The target is a cupin from Actinomycetes, possibly a single domain of the protein.

Target sequence: MSHPVDDDSKPVDLAALGATLLAATGEDHAGGRAAKTVLHEPGLRATVIALRAGHELAEHDAPPAATLYVHTGQVQLRSDGREQVLTVGQLIAIPHERHSLFAKTDAVVVLTVRYE

Starting minibinder sequence: MLTKRDLKKMGYDFLFKGKEKDGTTTIQMEKDDTTYSARLDKNNNVIYFAYLENGKWKKILKQ

Predicted structure:
Amino acid sequence: MSHPVDDDSKPVDLAALGATLLAATGEDHAGGRAAKTVLHEPGLRATVIALRAGHELAEHDAPPAATLYVHTGQVQLRSDGREQVLTVGQLIAIPHERHSLFAKTDAVVVLTVRYE
Amino acid sequence: MLTKRDLKKMGYDFLFKGKEKDGTTTIQMEKDDTTYSARLDKNNNVIYFAYLENGKWKKILKQ
């Protein structure tokens, strides 16, 4: 596969991928969560994450910079005594403090992370 | 038995984790464009391990 100029560049269909990932959340071993990294470049990663209602991504240290985009459903971004409700079409910068993400409904989000 | 430390040494990239009501932890990771899910006991031993293929989880470890 060629490196920099790849005619195979493929847009991500978030609706289709999100539905596939949400279906995978129904399997017992997944624990209500399923993800697929759709962009992996040096220093940059984008991951589509499906969460079943009532499940969370546990609190952990924030990466240097990240955004969260809500494609489907409603989630809460929680940090030390604060909650931010996010719904379809919203994008937010991930706070630099430790945080968790809770799904109020079945949800599909895109997490984009600068890492290193 | 596999541990969380073993997974890090094998080159899995962490995506996120979630705590379960029974005290176990689910960690999802990626390696070579594939998503993996591991279930860890309270001692960080891997008690379940699977990869995602075509919208379905395929088990690697039995527990």

All structures and binding outcomes here are computational predictions, and none has been measured.

The first mutant is E20Q+Y48V, made in the starting binder, which serves as the initial running best. Binder E20 forms a salt bridge with target R33, and binder Y48 hydrogen bonds to and rests against target H29. Judged against the running best, the variant's predicted hold on the target is looser. No reliable pose emerges, so its contacts are unknown. Losing a charge pair and an aromatic ring together could explain the drop.

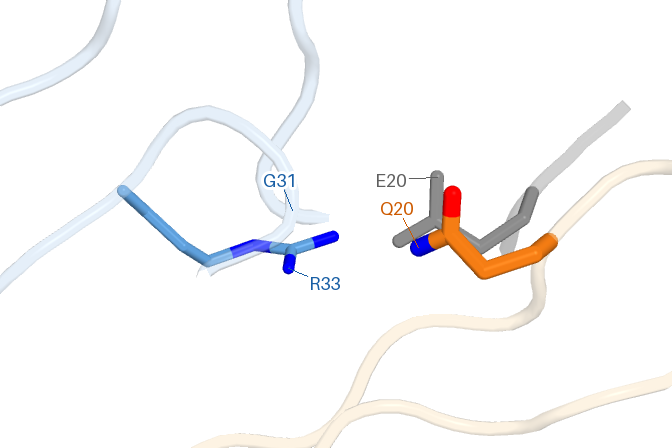
E20Q beside target G31 and R33, with the old side chain gray, the new one orange and target residues blue. Only one of the repeated predictions is pictured each time, with dashes for its possible hydrogen bonds; some don't hold up in repeat predictions, and the text doesn't count them.

E20R+E30K changes two binder acids: E20, paired with target R33, and E30, which hydrogen bonds to target T37 and H40. The variant is predicted to perform worse than the running best. Its placement is again uncertain. Arginine at position 20 would plausibly repel target R33, and lysine at 30 cannot accept hydrogen bonds as glutamate does.

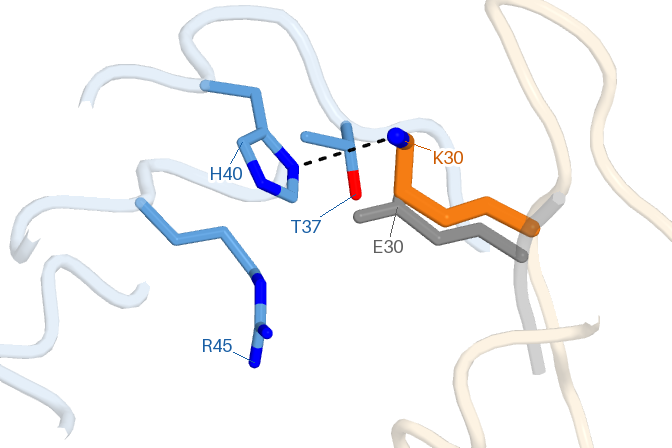
E30K with target T37, H40 and R45.

K17E+G18N alters neighbors on the binder's first strand. K17 lies against target A58 in a backbone-to-backbone hydrogen bond, while G18 only grazes target R33, E56 and A58. In the model, the binder ends up binding better. E17 nearly lets go of target A58, but N18 hydrogen bonds to that residue's backbone and packs against target R33. The asparagine probably supplies an anchor that glycine cannot, although the substitutions are not separated. Both are carried forward.

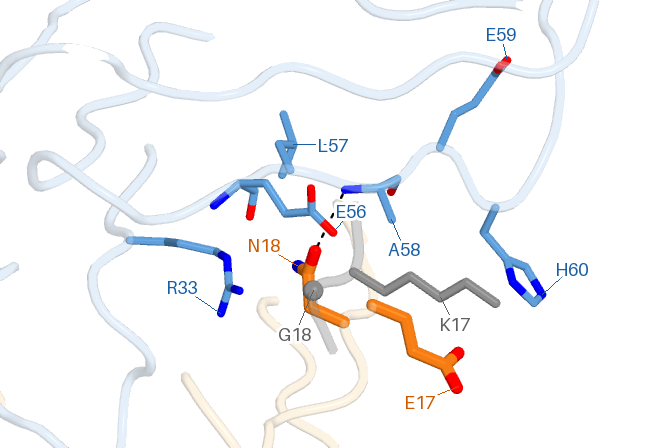
G18N and K17E with target R33 and the E56 to H60 stretch.

In T35L+G55N, the original binder residues both hold the target's backbone: T35 at A35, and G55, through its own backbone, at A24. With these substitutions, the predicted complex is much weaker. L35 merely packs against target A35, and N55 against target T20. Leucine has no hydroxyl to offer, and the loop may need glycine's flexibility, so the added packing seems a poor trade for the hydrogen bonds.

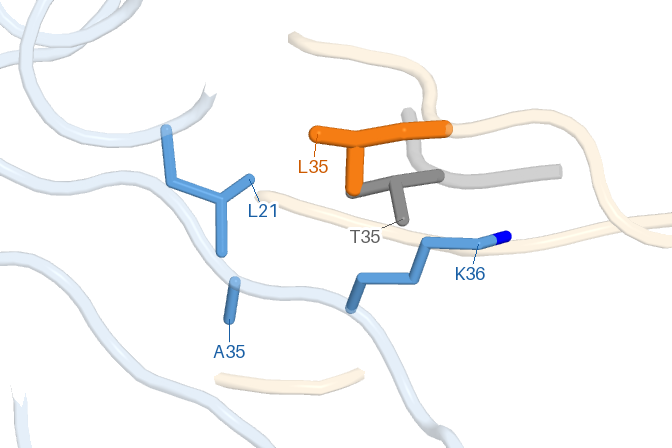
T35L with target L21, A35 and K36.

D33N+R39K involves binder D33, which makes a salt bridge and a backbone hydrogen bond with target K36, and binder R39, which hydrogen bonds to the backbone of target D28 and H29. The modelled hold is neither firmer nor looser, and the running best stands. N33 keeps only the backbone bond, while K39 forms a salt bridge with target D28 and leans on target H29. The new charge pair may offset what is lost.

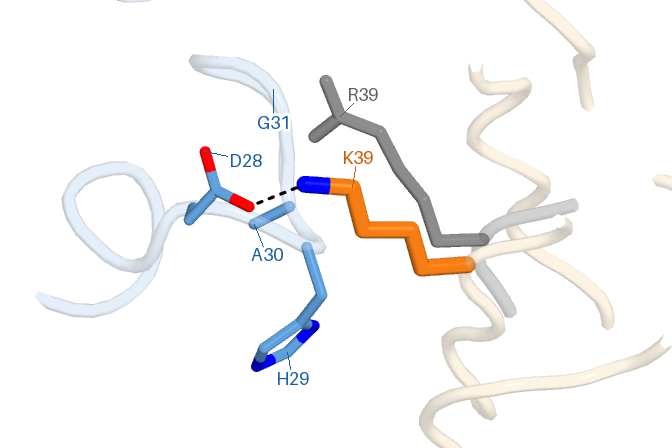
R39K with target D28, H29, A30 and G31.

K4F+L15A pairs a helix position that has no consistent target contact with binder L15, which brushes target A35 and T37. This variant is expected to perform worse than the running best. Neither new residue engages the target. The contacts explain little, though alanine may support the binder's first strand less well than leucine.

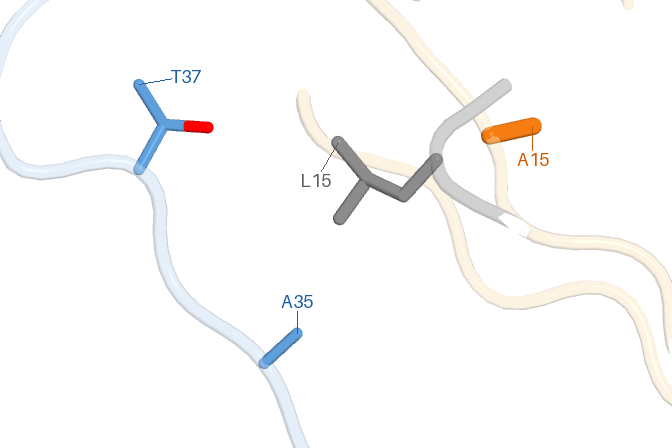
L15A with target A35 and T37.

S37V+F49L replaces binder S37, which just reaches target A30, and binder F49, which has no lasting contact. The binder ends up with better predicted binding. V37 now packs against target A30, L49 remains outside the interface, and binder F16 trades contact with target R33 for L111. Valine suits both a strand and a small nonpolar partner, which may explain the gain, but F49L could contribute indirectly. Both join the running best.

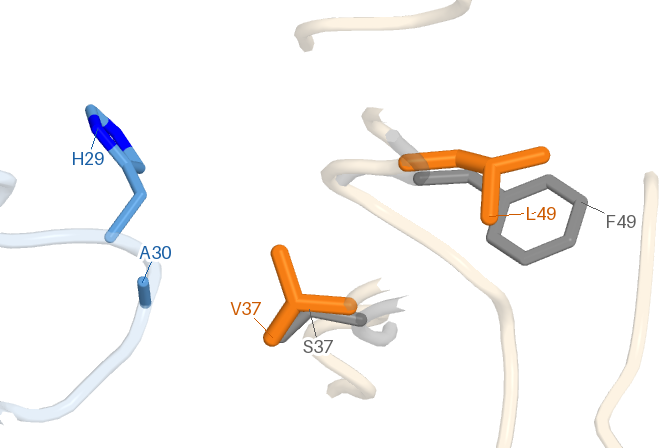
S37V and F49L with target H29 and A30.

In T26I+R39W, binder T26 starts out against target A30, and binder R39 lies on target H29 while bonding to the backbone of target D28 and H29. When the pair is introduced, the computed complex is far weaker. I26 makes only glancing contacts, W39 keeps target H29 but loses D28, and binder V37 comes off target A30. Added bulk probably spoils the close fit around this part of the target.

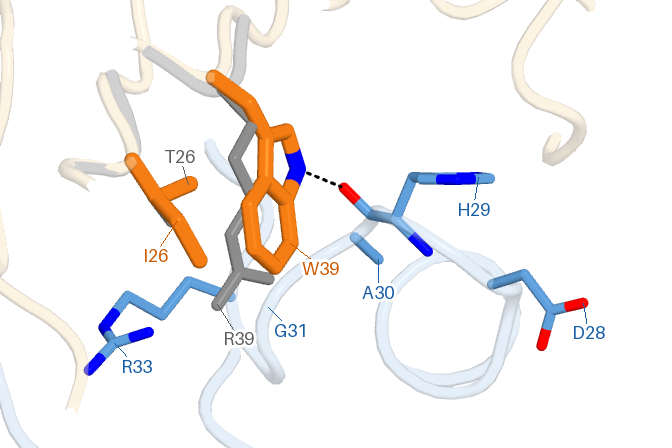
R39W and T26I with target D28, H29, A30, G31 and R33.

D13G+F16Y changes binder D13, salt-bridged to target R45, and binder F16, which sits on a largely hydrophobic patch of target A35, T47, I49, L57 and L111. The predicted hold is about as firm as that of the running best, which is retained. G13 loses the salt bridge, and Y16 covers the same patch. This suggests that the bridge is dispensable and that the patch tolerates an extra hydroxyl.

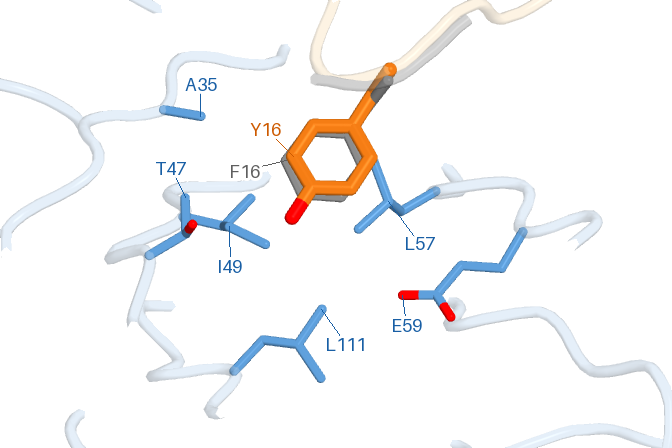
F16Y with target A35, T47, I49, L57, E59 and L111.

F16W+G55H revisits the binder's ring on that patch and its glycine bonded to the backbone of target A24. In the prediction, it performs worse than the running best. W16 reaches the same target residues as phenylalanine, while H55 gives up target A24 to hydrogen bond with target T20. Both replacements of G55 lose that backbone bond, making the loop a likely cause, though tryptophan may also be too large.

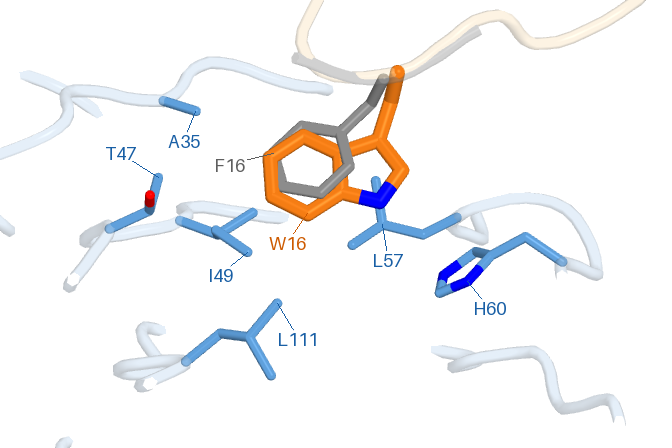
F16W with target A35, T47, I49, L57, H60 and L111.

F16G+Q28W combines the same patch position with binder Q28, which packs on target R33 and hydrogen bonds to the backbone of target A30 and R33. The binder is predicted to end up binding much worse. G16 leaves the patch and only skims target H60. W28 lies across target R33, A34 and A35 without the hydrogen bonds. Uncovering the hydrophobic surface is probably costly, and a ring placed elsewhere does not make up for it.

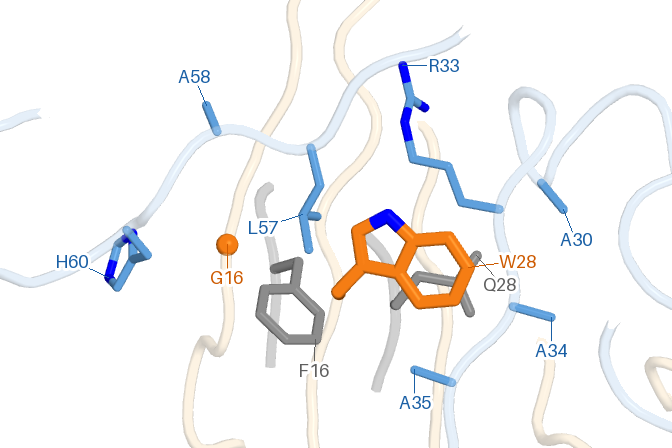
Q28W and F16G with target A30, R33, A34, A35, L57, A58 and H60.

E17L+L52I changes binder E17, in faint contact with target A58, and binder L52, which rests on target A24. The modelled complex is essentially no different, so neither substitution is kept. L17 packs against target H60, while I52 only grazes target L21 and A24. Either both positions are permissive or a small gain cancels a small loss.

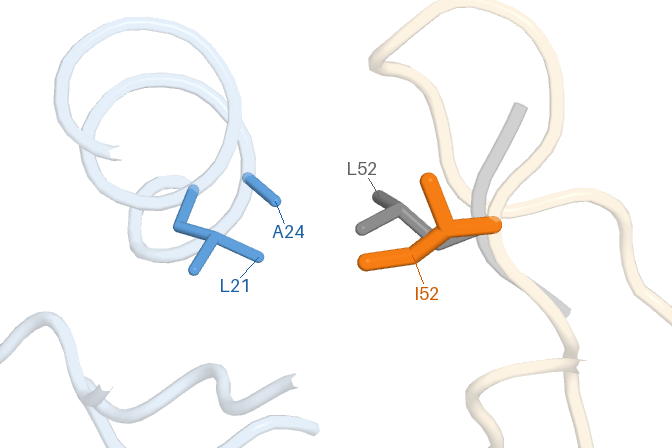
L52I with target L21 and A24.

M10Q+K59V alters the binder's helix and last strand, at residues that make no regular contact with the target. Judged against the running best, the predicted hold is firmer. Q10 and V59 also stay clear of the interface. Binder Y48 gains packing on target E27, but it does so in unimproved mutants too, so contacts do not explain the result. An effect on the binder's own fold is possible. Both substitutions are carried forward.

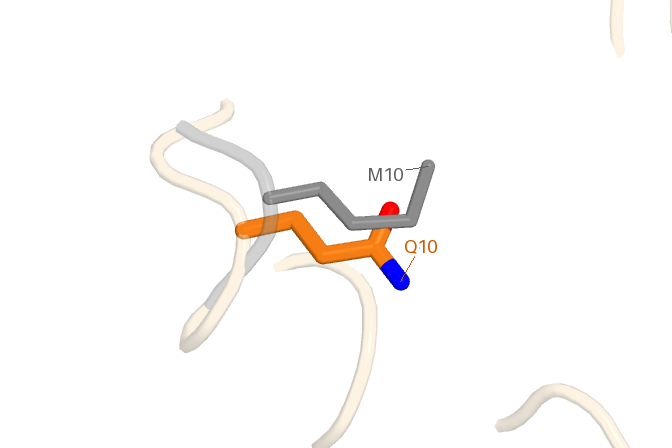
M10Q, with no target residue near enough to draw.

In N18V+E30D, binder N18 initially packs on target R33 and bonds to the backbone of target A58, while binder E30 packs on target T37 and bonds to both its side chain and backbone. The variant is computed to perform far worse than the running best. V18 retains only the packing, and D30 only the bond to the side chain. Valine's side chain cannot hydrogen bond and aspartate has less reach, so both may contribute.

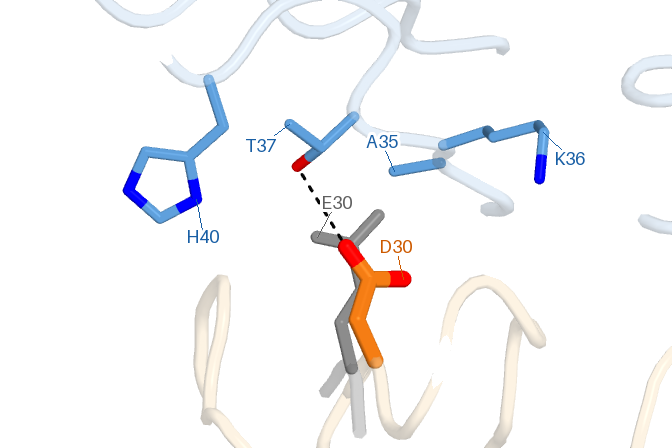
E30D with target A35, K36, T37 and H40.

F16P+E30D replaces the binder's ring on the hydrophobic patch and its glutamate at target T37. Predicted binding ends up much worse. Here D30 keeps all of glutamate's contacts, whereas P16 abandons the patch for target H60. That points toward proline, which removes the aromatic cover and fits poorly in a strand, though E30D is not tested alone.

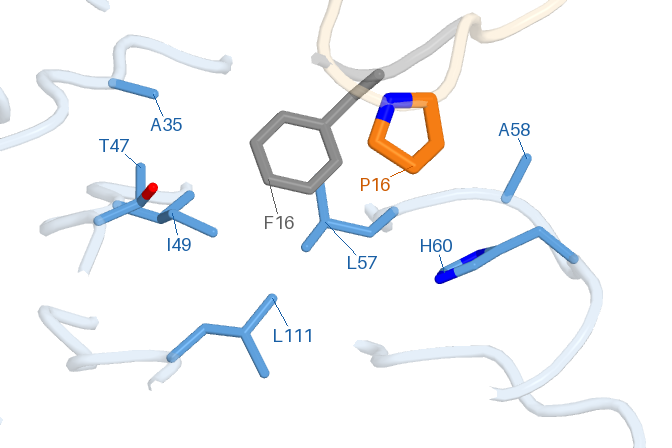
F16P with target A35, T47, I49, L57, A58, H60 and L111.

E30Q+W57L changes that glutamate again, along with binder W57, which spans target A24, E27 and A30 and hydrogen bonds to the backbone of target A24. With these in place, the complex is predicted to be weaker. Q30 loses the bond to the side chain of target T37, and L57 touches only target E27. Leucine lacks the indole's breadth and its NH donor, which likely matters alongside the lost charge at position 30.

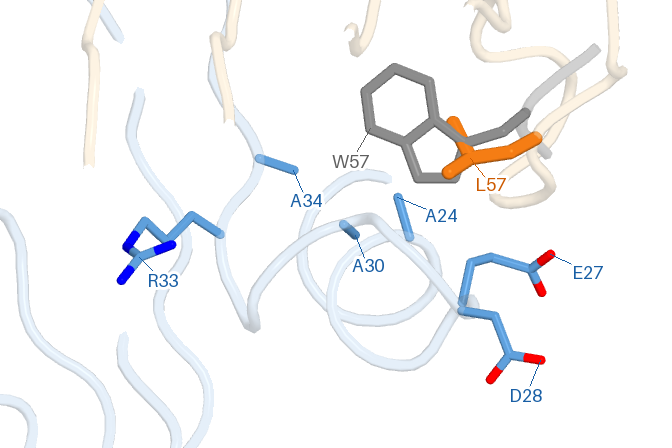
W57L with target A24, E27, D28, A30, R33 and A34.

N18V+R39K changes two binder residues that bond to the target's backbone, N18 at A58 and R39 at D28 and H29. The expected hold is far looser than that of the running best. V18 still packs on target R33 and K39 on target H29, but the hydrogen bonds are gone. R39K is tolerated in an earlier mutant and both N18V mutants fall sharply, so suspicion rests on valine, although this time lysine forms no compensating salt bridge.

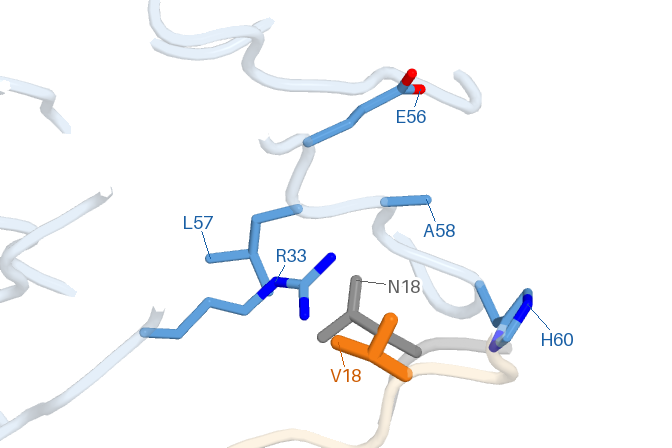
N18V with target R33, E56, L57, A58 and H60.

The best design overall carries M10Q+K17E+G18N+S37V+F49L+K59V. It is predicted to bind far better than the starting design, with a confidently modelled interface.

Final sequence: MLTKRDLKKQGYDFLFENKEKDGTTTIQMEKDDTTYVARLDKNNNVIYLAYLENGKWKVILKQ

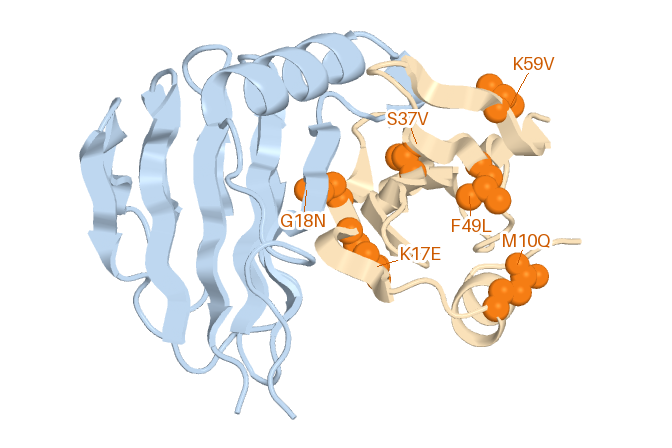
The final complex, with the target pale blue, the binder pale orange and side chains that differ from the start as orange spheres.

For this target, the predictions favor a phenylalanine-sized ring at binder position 16, covering target A35, T47, I49, L57 and L111, and tryptophan at 57, across target A24, E27 and A30. Compact side chains, such as binder T26 and V37, suit target A30, and binder Y48 lies against target E27 and H29.

They also favor hydrogen bonds to the target's backbone: binder N18 to A58, Q28 to A30 and R33, T35 to A35, and R39 to D28 and H29. Glutamates at binder positions 20 and 30 suit target R33 and T37 respectively, and glycine is preferred at 55. The salt bridges from binder D13 and D33 appear more negotiable.

Since every mutant changes two residues, each assignment is an inference. On that evidence, the changes to avoid are removing the ring at 16, reversing the charges at 20 and 30, crowding target A30, and trading hydrogen bonds to the target's backbone for hydrophobic bulk.